Mutating a nanobody against the C-CAP domain of adenylyl cyclase-associated protein

The target was the C-CAP/cofactor C-like domain of adenylyl cyclase-associated protein from Schizosaccharomyces pombe. The site comprised several beta strands and their adjoining loops. Every structure and change in binding described here came from computational assessment of predicted interfaces, and none was measured.

Target sequence: PPRIELENTKWFVENQVDNHSIVLDSVELNHSVQIFGCSNCTIIIKGKLNTVSMSNCKRTSVVVDTLVAAFDIAKCSNFGCQVMNHVPMIVIDQCDGGSIYLSKSSLSSEVVTSKSTSLNINVPNEEGDYAERAV

Starting nanobody (VHH): QVQLQESGGGLVQPGGSLRLSCAASGFTDDDGSMSWVRQAPGEGREWVSSIIIRVNVPYYADSVKGRFTIARDNVKNTLYLLMDSLKSDDTAVYYCARTESALERFRPDYWGQGTQVTVSS

Structure prediction before any mutation:
Amino acid sequence: PPRIELENTKWFVENQVDNHSIVLDSVELNHSVQIFGCSNCTIIIKGKLNTVSMSNCKRTSVVVDTLVAAFDIAKCSNFGCQVMNHVPMIVIDQCDGGSIYLSKSSLSSEVVTSKSTSLNINVPNEEGDYAERAV
Amino acid sequence: QVQLQESGGGLVQPGGSLRLSCAASGFTDDDGSMSWVRQAPGEGREWVSSIIIRVNVPYYADSVKGRFTIARDNVKNTLYLLMDSLKSDDTAVYYCARTESALERFRPDYWGQGTQVTVSS
């Protein structure tokens, strides 16, 4: 069943369909977000928190500001990921189709991929546009 | 016909304020984002601020946080940038831009013609 709720320190965003109005704006540093089973959604996470994991999603995009640890993406297709400030590590596993947009302060982010195809990593360049980075 | 038209630029002294406007027409939905991007002479483009249209969530570059405010009037379909505490480093041509996707703020699909902001003593 669809849900968006906080249990202890973990936010669950589950089984959402065609929802482009999801905003988590009450996150805290020790919080994590688990995104599961979403289709054609946009999820905006405002603030600084520990981790975000996204699994079994399609045509679903996530906007984050700052993560302390990692952004894990698994078993997703045609995903999107926009980092507005900083994420030290992005792990992508068993995905087909996805675009990642990094920020200037996250140019050194470690992006680790496994068993994935059709990934685009985009970084801002000095001309104010995005340029692809080899994966 | 999709159009973005900026206005409100001008000459202002340091510490002053200015409000830029961007009239948008020809768009049929509330998806995507709108942005302000500036370019000083001889430099690359610098993202200033964006707003995600559907949820009205703003973002700011570190260089302008606390001084600039982005806002949108959904009825008039007009984007604003309220600039306070202006510095000489803010001198640039300011462009309004629109992206069809919330994720691609730095790769706009549509650009305006720009409006000049000059901050000088």

Numbering runs sequentially along each chain, without an antibody scheme, and residues belong to the binder unless assigned to the target. The starting design engaged the site through its CDR2 and CDR3 loops and framework residues R45 and W47.

The first step was S33->A/E104->L. S33 in CDR1 had no stable contact, while E104 in CDR3 hydrogen-bonded to target Y101. The pair outperformed the start in silico and became the current lead. A33 made no lasting contact and L104 only grazed target S61 and Q82, but the pose shifted, bringing Y59 against target D65. The benefit may have come from this repositioning.

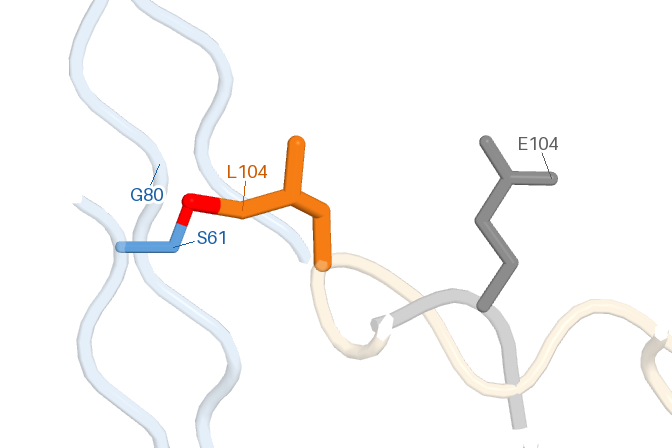
E104->L near target S61 and G80, with the old binder laid onto the new pose, the old side chain gray, the new one orange and target residues blue. Each close-up shows one of several predicted models, with close polar atoms joined by dashes; some don't hold up in repeat predictions, and the text doesn't count them.

Next came R105->Y/R107->W in CDR3, where R105 lay against target Y101 and R107 touched target Y130 and formed a salt bridge with target D129. The mutations were predicted to be tolerated but brought no gain and were dropped. Y105 reached target M84 and Y130, while W107 rested on target D129. R45 took over the salt bridge, perhaps offsetting its loss.

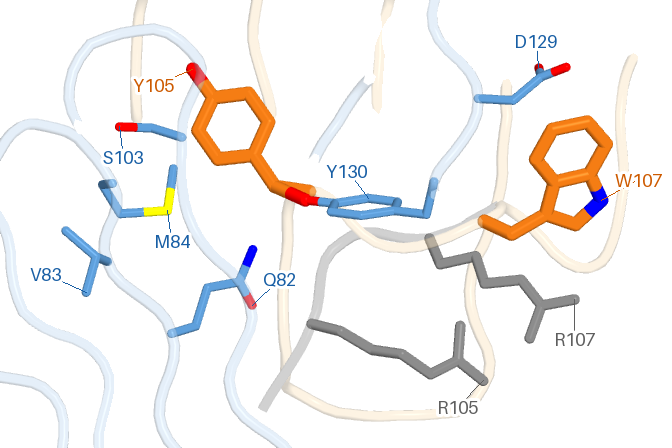
R105->Y/R107->W with target M84, D129 and Y130, the old binder overlaid on the new pose.

In CDR2, R54->T/Y59->E replaced an arginine that brushed target H20 and S21 and a tyrosine lying across target I44, V63, D65 and M84. This design underperformed severely in silico. No reliable pose emerged, although a glutamate would plausibly be ill suited to a largely hydrophobic patch beside an aspartate.

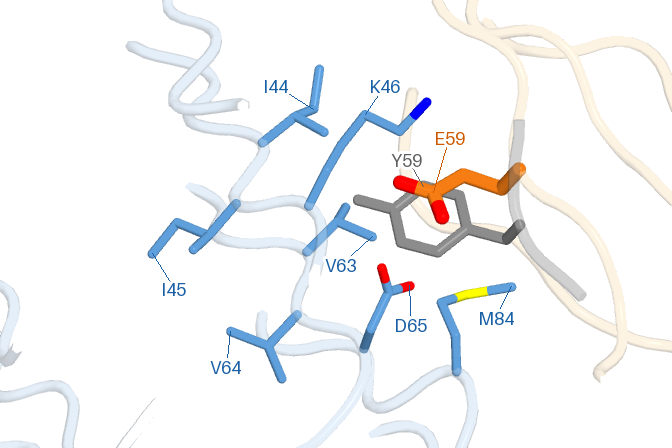
Y59->E with target I44, V63, D65 and M84.

R54->T was then made alone, removing the same glancing arginine. It was predicted to be neutral and was not retained. T54 hydrogen-bonded to the backbone of target H20 in a shifted pose. This pointed to Y59->E as the likely cause of the preceding loss.

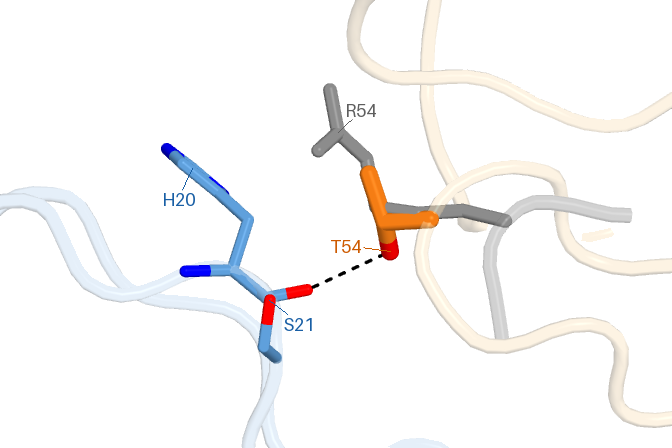
R54->T beside target H20 and S21.

F106->V removed a CDR3 ring that sat against target Q82 and M84. In silico the variant matched the current lead, which stayed in place. V106 met target Y101, and L103 settled onto target G80 and Y101, a rearrangement that may have compensated for the smaller side chain.

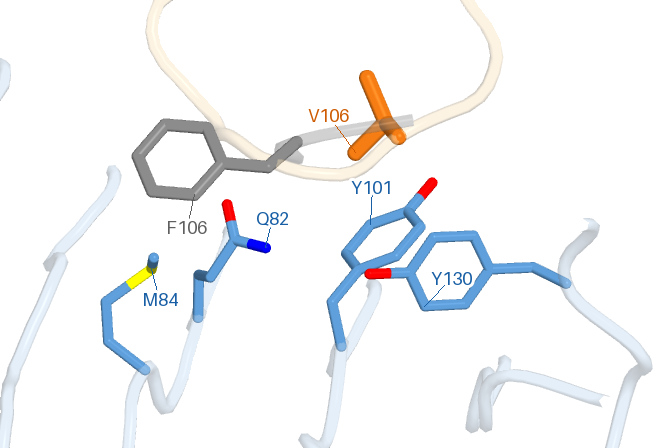
F106->V among target Q82, M84, Y101 and Y130.

A102->V enlarged a CDR3 residue with no persistent contact. It was predicted to be slightly advantageous and was carried forward. V102 touched target T42, and as the pose moved, L103 gained target G80 and Y101. The added methyl groups probably improved the fit a little.

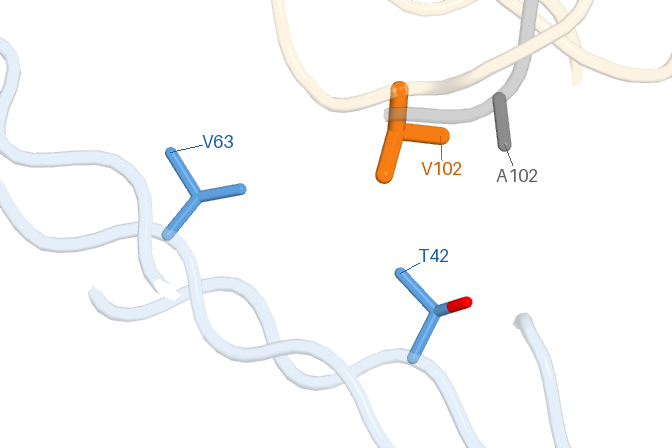
A102->V with target T42 and V63.

The following step, T99->S/R105->I, changed two CDR3 residues, of which only R105 had a steady partner, target Y101. The result outperformed the current lead in silico by a wide margin and replaced it. S99 remained off the interface, while I105 lay on target M84, V102 moved to target V63 and L104 reached target Y101. Isoleucine suits a nonpolar methionine surface, which offered a likely explanation, though the two mutations were not separated.

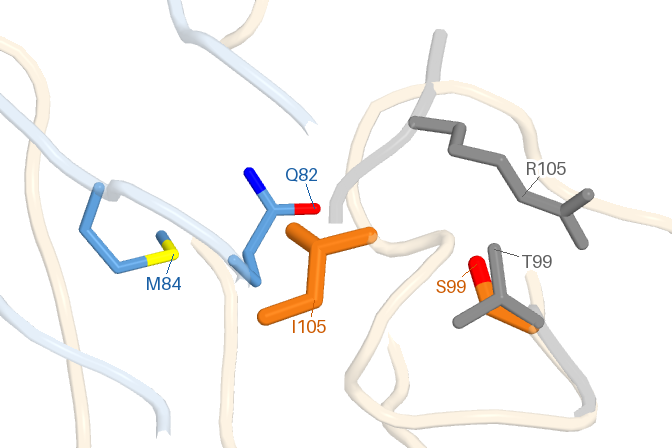
T99->S/R105->I with target Q82 and M84, the old binder overlaid on the new pose.

I105->M/R107->D altered the contact with target M84 and reversed the charge paired with target D129. The combination was predicted to be tolerated, without displacing the current lead. M105 still met target M84, and D107 touched target Y130. R45 again formed a salt bridge with target D129, possibly cushioning the reversal.

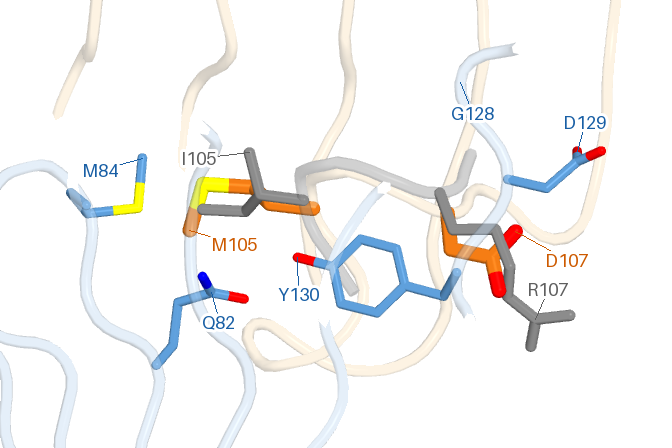
I105->M/R107->D with target M84, D129 and Y130.

V55->P/I105->M combined the same exchange over target M84 with mutation of a CDR2 valine resting on target S21 and V23. This was predicted to be highly damaging. P55 kept those partners and added target I44, but M105 scarcely reached target M84, and W47 lost it. Proline may have distorted the loop, since the methionine had been tolerated in another pairing.

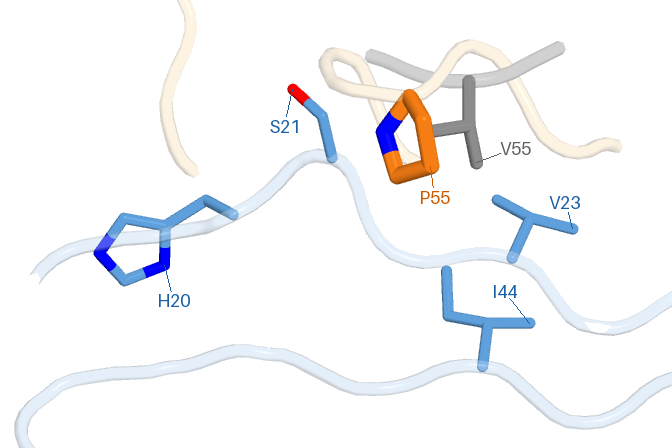
V55->P beside target S21, V23 and I44.

V102->H/F106->H put histidines where valine had touched target V63 and phenylalanine had touched target Q82, M84 and S103. The design underperformed greatly in silico. H102 moved to target H20 and H106 hydrogen-bonded to target Y101, while L103 lost target S61, G80 and C81. One or both polar rings apparently unseated CDR3 from the strands.

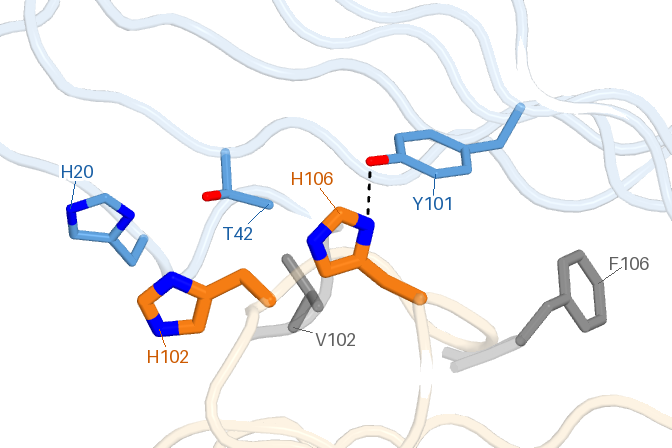
V102->H/F106->H with target H20, T42 and Y101, the old binder overlaid on the new pose.

I105->Y changed only the isoleucine lying on target M84. The mutation was predicted to be severely damaging. Y105 touched target Q82 and M84, but V102, F106 and R107 lost packing against target V63, S103 and D129, respectively. The bulky ring probably disturbed its neighbours. Its earlier tolerance had been relative to arginine and alongside another mutation.

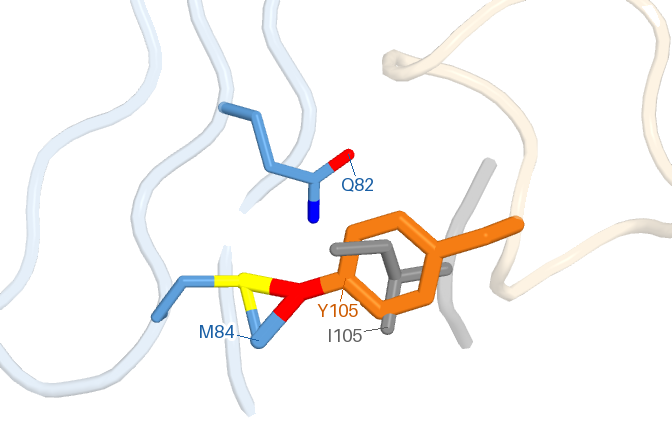
I105->Y with target Q82 and M84.

L103->V/F106->H shortened a CDR3 leucine nestled among target S61, G80, C81, Q82 and Y101, and again replaced the ring over target Q82 and M84. The pair underperformed in silico. V103 no longer reached target S61, H106 hydrogen-bonded to target Y130, and R107 lost its salt bridge. Reduced nonpolar packing at either position could have been responsible.

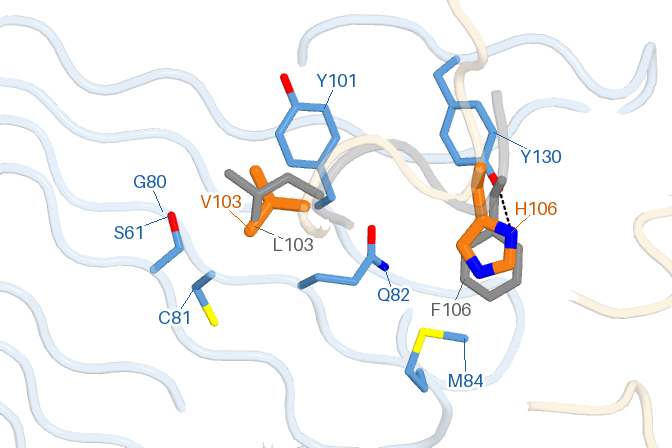
L103->V/F106->H with target S61, Q82, Y101 and Y130.

L103->H placed a polar ring in that same leucine's niche. The variant underperformed the current lead in silico by a large margin. H103 hydrogen-bonded to target S61 but lost target C81 and Q82, suggesting that a polar bond could not replace the leucine's close fit.

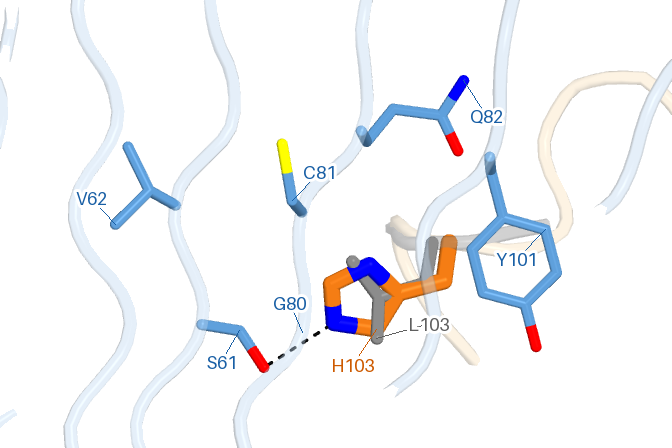
L103->H among target S61, G80, C81, Q82 and Y101.

V57->M lengthened a CDR2 side chain touching target V23 and K46. Predicted binding was essentially unchanged, and valine was kept. M57 retained only target K46, so the contact with target V23 appeared dispensable.

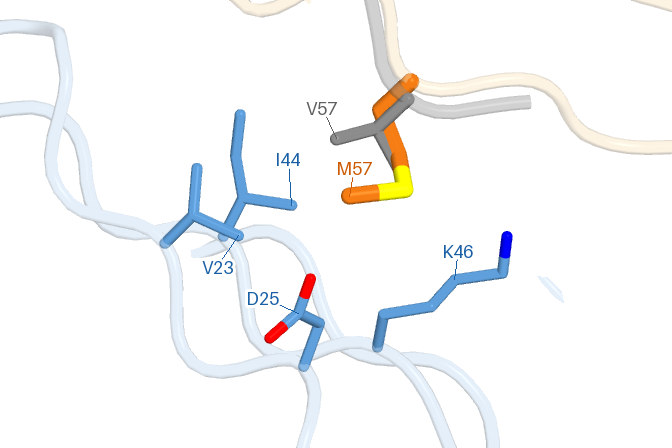
V57->M near target V23 and K46.

Y59->R/L103->I replaced the tyrosine, then against target K46 and M84, and reshaped the leucine spanning target S61 and its neighbours. Together they were predicted to be strongly damaging. R59 formed a salt bridge with target D65 and a hydrogen bond to the backbone of target I45, but I103 missed target S61 and the R107 salt bridge disappeared. Losing the aromatic ring or the leucine's shape may have outweighed the new polar bonds.

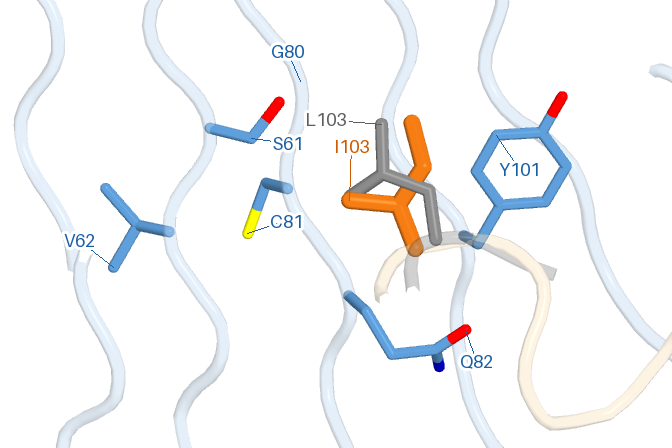
L103->I among target S61, G80, C81, Q82 and Y101.

S101->D introduced a charge at a CDR3 position without a stable target contact. It was predicted to be advantageous and was adopted. D101 also had no steady partner, although V55 and V57 gained target I44. The contacts did not directly explain the gain, which might reflect an altered loop conformation.

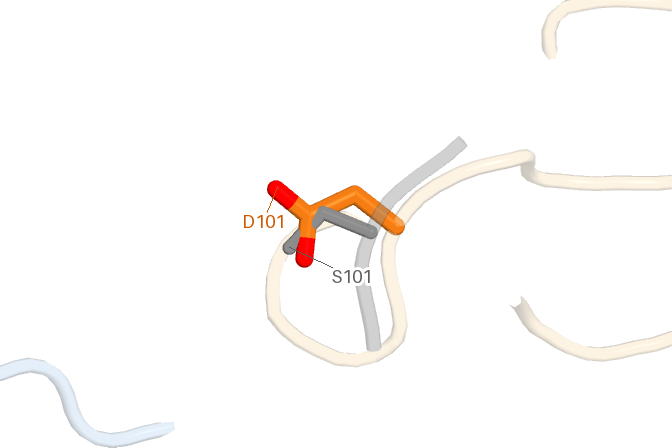
S101->D, with no target residue close enough to be drawn.

The best design carried S33->A/T99->S/S101->D/A102->V/E104->L/R105->I. It far outperformed the start in silico, and its interface was predicted with confidence.

Final sequence: QVQLQESGGGLVQPGGSLRLSCAASGFTDDDGAMSWVRQAPGEGREWVSSIIIRVNVPYYADSVKGRFTIARDNVKNTLYLLMDSLKSDDTAVYYCARSEDVLLIFRPDYWGQGTQVTVSS

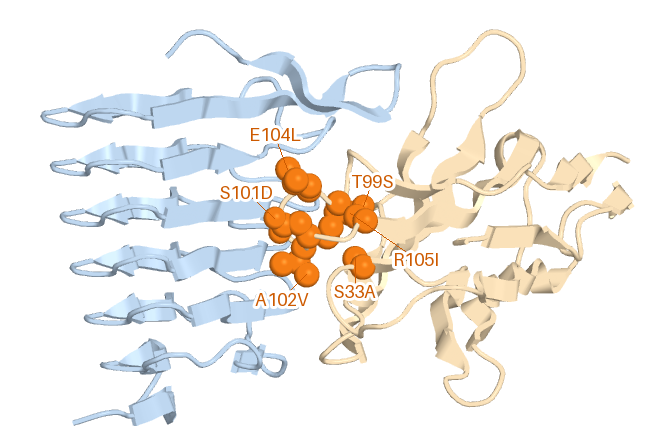
The final complex, with the target pale blue, the binder pale orange and side chains differing from the start as orange spheres.

Overall, the predictions favored a hydrophobic CDR3 stretch laid across the target's strands. This meant a small nonpolar residue at 102 against target V63, leucine at 103 among target S61, G80, C81, Q82 and Y101, and an aliphatic side chain such as isoleucine at 105 on target M84. L104 and F106 extended the surface to target Y130, and R107 paired with target D129, though valine at 106 and replacement of R107 were tolerated. Outside CDR3, the favored design had W47 on target M84, aliphatic residues at 52, 55 and 57 around target I44, and tyrosine at 59 spanning both patches, with room for variation at 54 and 57.

The predictions disfavored histidine at 103 and tyrosine at 105. Less certainly, because they arose in pairs, they also argued against charge at 59, proline at 55, beta-branched residues at 103 and histidine at 102 or 106. New hydrogen bonds and salt bridges repeatedly failed to preserve predicted binding when well-fitted nonpolar contacts were disturbed.